# Mutating a minibinder against a fish S100-type protein

The target was an S100/CaBP-9k-type calcium binding subdomain-containing protein from Teleostei, possibly a single domain of it.

Target sequence: MAEQCSDLEKAIQSLVTNFHSAAGNNSPTLKRDEFKGLLSSQLPNLTKTSASEAGMGEILQQMGVKDGEDISFQHFWNLIQSLATNQHGLLSHEKVSKCAKCVLL

Starting binder: SEKERLRRLLREAIRFMRQLHRDYRRRRRELREKIRNSKDREKYRRKLRRARAIFRIKARLDKLLARLVMAMLGGEGEEAEEAEEAMEMLDAQ

The two are predicted to dock like this:
Amino acid sequence: MAEQCSDLEKAIQSLVTNFHSAAGNNSPTLKRDEFKGLLSSQLPNLTKTSASEAGMGEILQQMGVKDGEDISFQHFWNLIQSLATNQHGLLSHEKVSKCAKCVLL
Amino acid sequence: SEKERLRRLLREAIRFMRQLHRDYRRRRRELREKIRNSKDREKYRRKLRRARAIFRIKARLDKLLARLVMAMLGGEGEEAEEAEEAMEMLDAQ
Repeated sequence: MAEQCSDLEKAIQSLVTNFHSAAGNNSPTLKRDEFKGLLSSQLPNLTKTSASEAGMGEILQQMGVKDGEDISFQHFWNLIQSLATNQHGLLSHEKVSKCAKCVLL
Repeated sequence: SEKERLRRLLREAIRFMRQLHRDYRRRRRELREKIRNSKDREKYRRKLRRARAIFRIKARLDKLLARLVMAMLGGEGEEAEEAEEAMEMLDAQ
């Protein structure tokens, strides 16, 4: 009945919970090392298809994370949306929208 | 506290939905104008179909985030009504 929605809801709840748990000192943001750990544990296919450690930097750049900037929940949510749209074969890099993350798998 | 964190997250979800609504309406208007004014109408019709597909995916995710956070908060407060209104805006598209 709502089987697919239930699975997606569980996945989103897990991502939200794990984002908050990864943040040290109850920070609203993640440091880069904390974010890398979150991706490795919760989105391992994303990290497997990266060619190198340079792939992590590319992900952060596409999320709009500047050098020295911590990762906000908004950055993280933008990544999730980009991954979802990318899986539906929406692969064009021509940007007429504000979505900068359409190149991720 | 946990409730304060969840209320902040709900306000962010509302903001995401409102921004998505505005961005999509603007993009849709732009593409409809180009379809009307361009010799290559099928190019812009394809872009419009893509924009709508992207909007539907993002809207589903934003609404799920809001619903999950509201469930964790017990569904009360000023933010819950605001979230319901934002979800209705997305559904009307």

Every structure here was computed, and every effect on binding was a prediction rather than a measurement.

## Round 1: Ile57Gln and Leu64Met

With Ile57Gln and Leu64Met, the binder's predicted grip loosened sharply. Ile57 had rested against target Ala84, Thr85 and His88, and Leu64 against target Leu8 and Glu9. The variant could not be placed reliably. Lost nonpolar packing was a plausible cause, but either mutation could have been responsible.

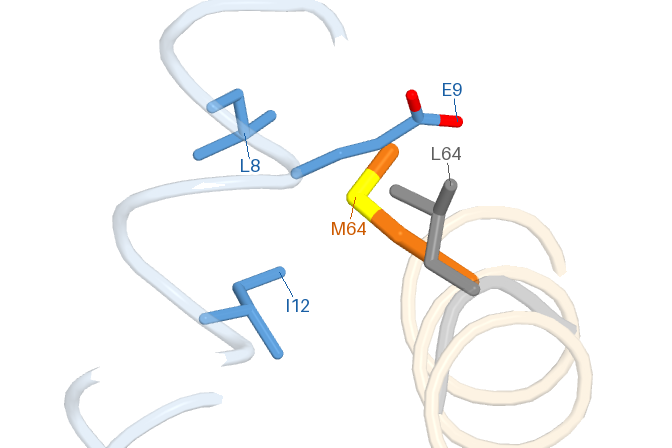
Leu64Met (old side chain gray, new orange) beside target Leu8, Glu9 and Ile12 (blue). Throughout, dashed lines are the polar contacts of just the one model drawn; the discussion ignores those that don't recur across predictions.

## Round 2: Leu9Val and Leu61Phe

Leu9Val and Leu61Phe, placed in the baseline (the best design so far), shifted predicted binding unfavorably. Leu9 had touched target Phe73, and Leu61 target Trp77 and Gln81. Valine may have been too short or phenylalanine too bulky, but the model gave no dependable complex to check.

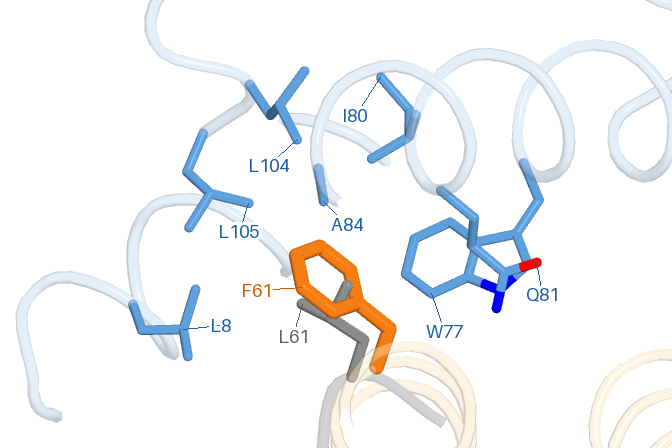
Leu61Phe with target Trp77, Ile80, Gln81 and Ala84.

## Round 3: Arg27Met

The predicted affinity class for Arg27Met was unaltered. Neither side chain engaged the target consistently. Binder Arg15 lost its hydrogen bond to target Gln74, and binder Arg50 its hold on target Leu90, suggesting that these contacts were dispensable.

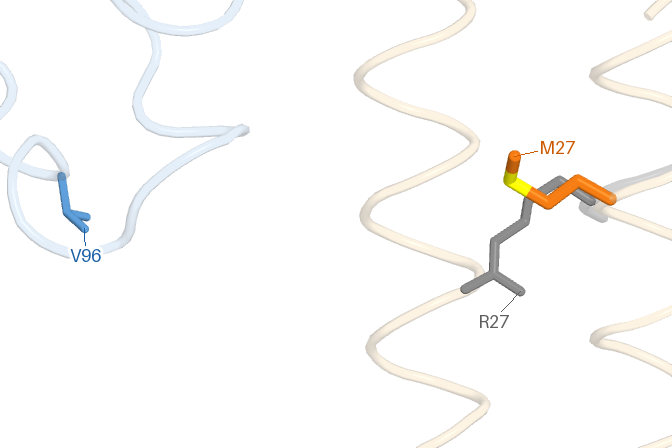
Arg27Met with target Val96.

## Round 4: Arg26Glu

Swapping in Arg26Glu left an about equally good predicted binder. Position 26 had no lasting target contact either way, which probably explained why a charge reversal was tolerated.

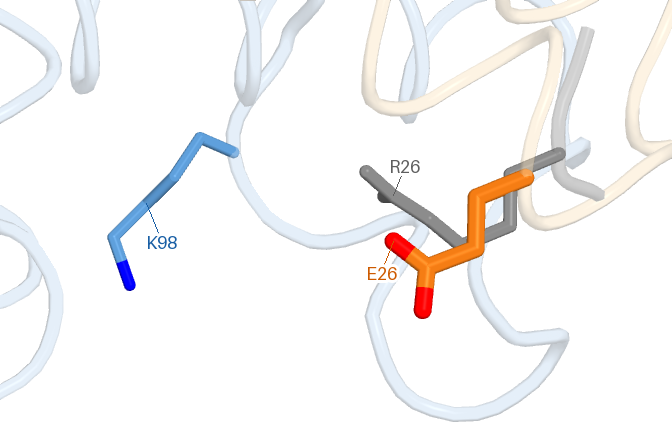
Arg26Glu with target Lys98.

## Round 5: Ile54Leu

Carrying Ile54Leu, the binder was expected to bind less strongly. Leucine kept isoleucine's contact with target Leu90 and added Thr85, while binder Arg50 lost its hydrogen bond to the Leu90 backbone. That bond had vanished harmlessly in round 3, so the contacts did not explain the decline. The starting design remained the baseline.

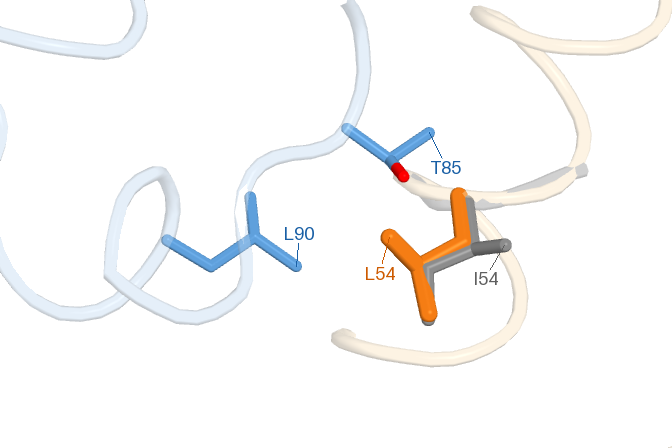
Ile54Leu with target Thr85 and Leu90, the old binder superimposed on the new pose.

## Round 6: Arg5Trp

The computed verdict on Arg5Trp was a gain. In the binder's first helix, Arg5 had leaned on target His20 and hydrogen-bonded to the backbone of Asn26, in a target loop. Tryptophan gave up that bond but lay against both residues, while binder Arg50 slipped off target Leu90. A broad, rigid ring probably covered this helix-loop junction better than a flexible charged chain. This variant became the baseline.

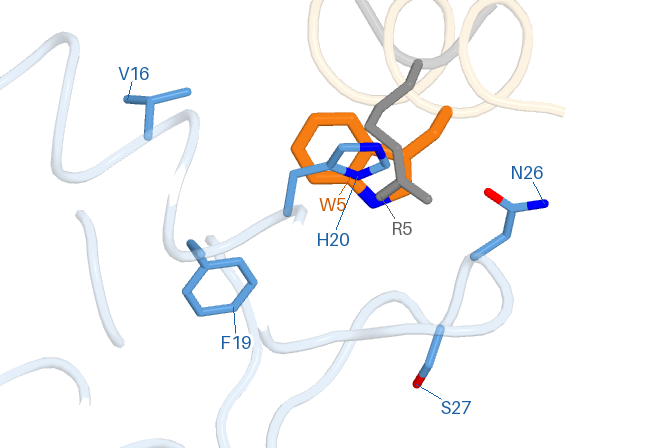
Arg5Trp with target Val16, Phe19, His20, Asn26 and Ser27.

## Round 7: Lys58Gln

The modelled grip of the Lys58Gln variant neither tightened nor loosened appreciably. Lysine had lain along target Gln81 and Thr85. Glutamine kept only Gln81, adding a backbone-mediated hydrogen bond to it, and binder Leu61 reached target Ile12. These changes may have balanced out, and Lys58 stayed.

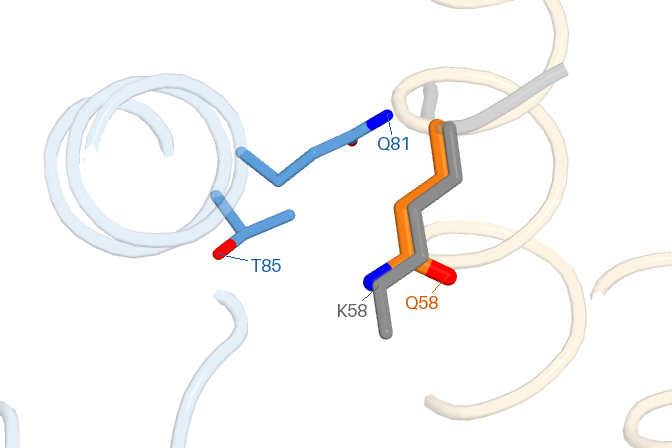
Lys58Gln with target Gln81 and Thr85.

## Round 8: Glu12Met and Leu65Tyr

Adding Glu12Met and Leu65Tyr to the baseline shifted predicted binding very unfavorably, leaving no trustworthy pose. Glu12 had only grazed target Gln74, whereas Leu65 had nestled against target Phe73 and Trp77. Crowding by tyrosine was therefore the likelier cause, though the pair could not prove it.

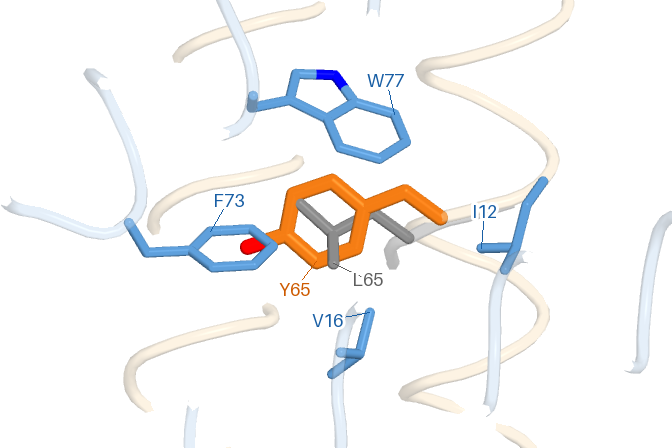
Leu65Tyr with target Ile12, Val16, Phe73 and Trp77.

## Round 9: Arg50Leu

For Arg50Leu, predicted affinity stayed in the same class. Arginine had merely brushed target Leu90, and leucine settled against it. The nonpolar pairing suited the chemistry but apparently added little, so it was not kept.

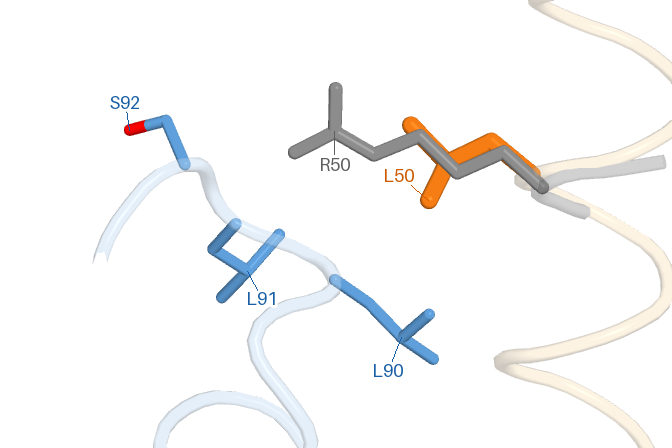
Arg50Leu with target Leu90, Leu91 and Ser92.

## Round 10: Ile54Thr and Ala71Arg

Introducing Ile54Thr and Ala71Arg made a stronger predicted binder. In this baseline Ile54 sat against target Thr85, as did the smaller, more polar threonine. Position 71 made no persistent contact before or after, and binder Leu64 lost touch with target Ile12. The contacts offered no clear explanation, and neither mutation could be credited alone. Both entered the baseline.

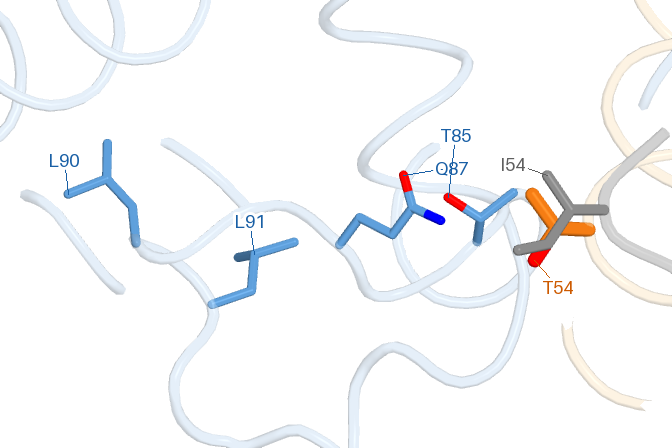
Ile54Thr with target Thr85, Gln87, Leu90 and Leu91.

## Round 11: Leu9Lys

With Leu9Lys, the binder was expected to bind about as strongly. Lysine preserved leucine's contact with target Phe73, presumably through the hydrocarbon part of its side chain. Leu9 was retained.

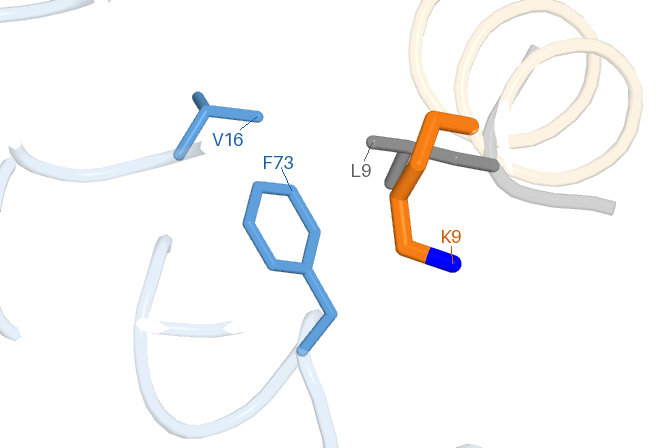
Leu9Lys with target Val16 and Phe73.

## Round 12: Trp5Leu

Trp5Leu was computed to be a loss. Tryptophan had spanned target Val16 and His20, but leucine reached only His20, and a new contact between binder Leu61 and target Ile12 did not compensate. With arginine also inferior here, the site seemed to reward a large ring over hydrophobicity alone.

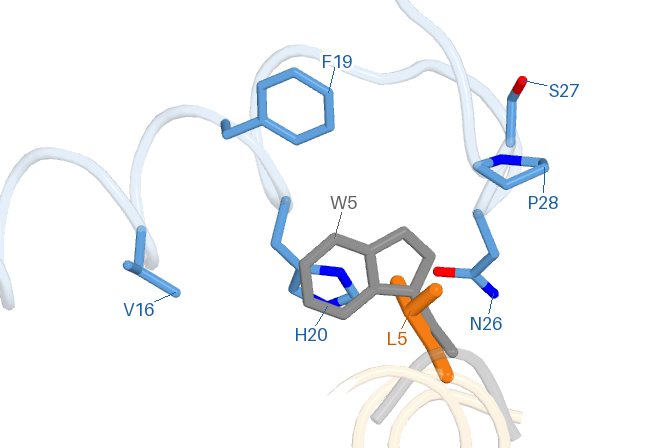
Trp5Leu with target Val16, Phe19, His20 and Asn26.

## Round 13: Ser1Arg and Phe16Ile

Ser1Arg with Phe16Ile left the predicted grip much as it was. Position 1 lost a faint contact with target Asn26. Phe16 had covered target Phe73, Gln74 and Trp77, whereas isoleucine met only Trp77. Binder Leu64 regained target Ile12, perhaps offsetting this. Neither mutation was carried forward.

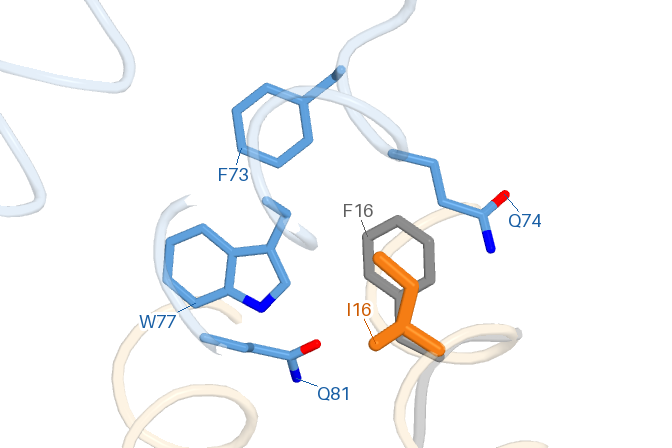
Phe16Ile with target Phe73, Gln74 and Trp77.

## Round 14: Trp5Gln and Asp62Tyr

In the baseline, Trp5Gln and Asp62Tyr moved predicted binding steeply downward, and the pose became uncertain. The pair removed both the ring lying on target Val16 and His20 and the carboxylate that hydrogen-bonded to target Trp77 and Gln81. Either loss could have mattered.

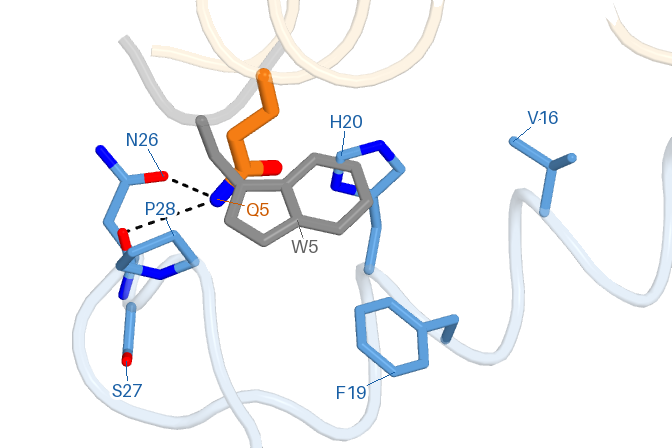
Trp5Gln with target Val16, Phe19, His20 and Asn26.

## Round 15: Leu65Trp

Predicted affinity for Leu65Trp was severely compromised, and no convincing complex formed in the model. This single mutation implicated position 65 directly. The space that leucine occupied beside target Phe73 and Trp77 was probably too tight for an indole ring.

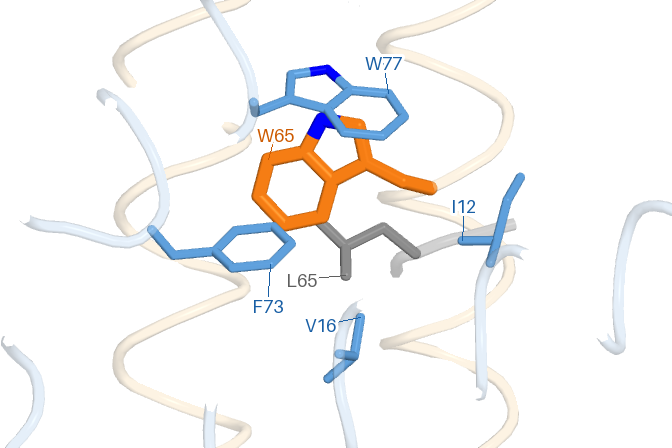
Leu65Trp with target Ile12, Val16, Phe73 and Trp77.

## Round 16: Leu65Phe and Arg71His

Swapping in Leu65Phe and Arg71His gave a far weaker predicted binder, with no reliable placement. Arg71 had made no stable target contact, while Leu65 had met target Phe73 and Trp77. Histidine's part could not be excluded, but all three aromatics at position 65 had now accompanied large losses, consistent with a size limit.

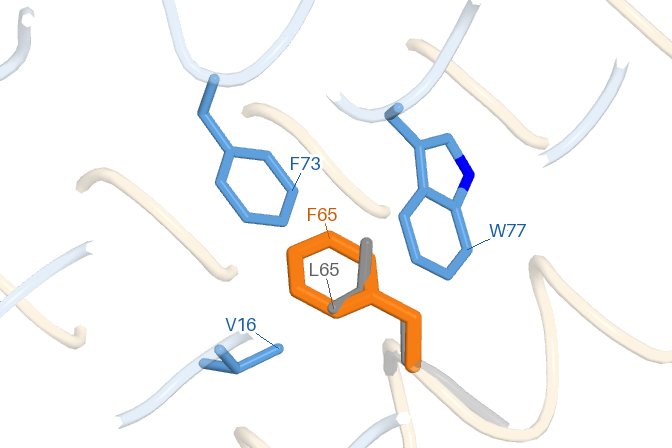
Leu65Phe with target Val16, Phe73 and Trp77, the variant superimposed on the earlier design's pose.

## Round 17: Leu61Met

Given Leu61Met, the binder was expected to bind more strongly. In the binder's second helix, methionine kept leucine's contacts with target Trp77 and Gln81 and extended to Ile80 and Ala84. Binder Trp5 also gained a hydrogen bond to the target's Ser27 backbone, and binder Leu64 met target Ile12. A flexible, unbranched chain probably followed this helical surface better than leucine, or than the rigid phenylalanine of round 2. This became the baseline.

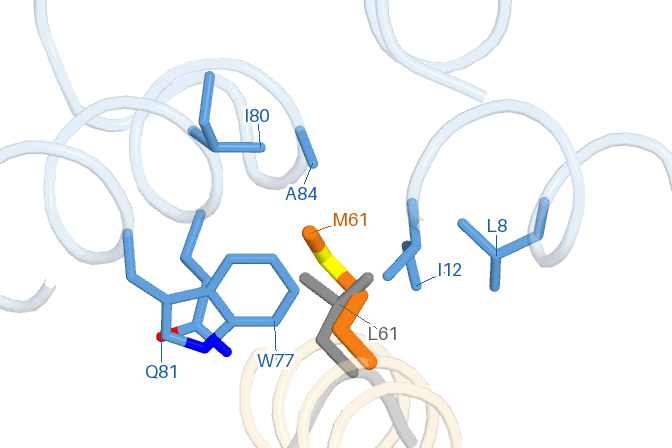
Leu61Met with target Trp77, Ile80, Gln81 and Ala84.

## Round 18: Arg15His and Asp62Arg

The computed verdict on Arg15His with Asp62Arg was a heavy loss, without a credible pose. Arg15 had hydrogen-bonded to target Gln74, and Asp62 to target Trp77 and Gln81. Arginine could not replace aspartate as an acceptor, and the Gln74 bond had looked dispensable in round 3. Position 62 was thus the stronger suspect, though it was never mutated alone.

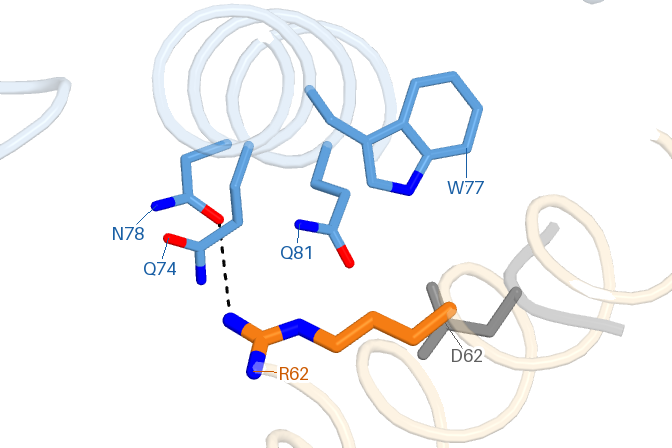
Asp62Arg with target Gln74, Trp77, Asn78 and Gln81.

## The resulting design

The best design came from round 17 and carried Arg5Trp, Ile54Thr, Leu61Met and Ala71Arg. Its interface was modelled with confidence, and its predicted binding was far better than at the start.

Final binder: SEKEWLRRLLREAIRFMRQLHRDYRRRRRELREKIRNSKDREKYRRKLRRARATFRIKARMDKLLARLVMRMLGGEGEEAEEAEEAMEMLDAQ

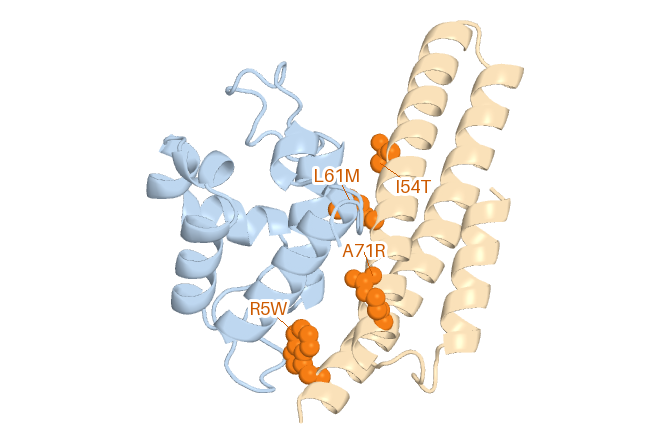
The final complex, with the target pale blue, the binder pale orange and the mutated side chains as orange spheres.

## What the predictions favored

The predictions favored a large aromatic at binder position 5, where tryptophan finally covered target Val16, Phe19, His20 and Asn26. Around target Trp77, they favored a flexible nonpolar methionine at 61, a compact leucine at 65 and, less certainly, a short hydrogen-bond acceptor, aspartate, at 62.

Binder Leu64 and Leu68 lined the target helix bearing Ile12, while Ile57 and Thr54 met target Thr85. Thr54 was favored only in company with Arg71. Binder positions 1, 9, 16, 26, 27, 50 and 58 tolerated at least one substitution without benefit.

The predictions argued most clearly against aromatics at 65 and against leucine at 5 or 54. On evidence from paired mutations only, they also discouraged replacing Asp62, putting phenylalanine at 61, or changing Ile57 and Leu64 together.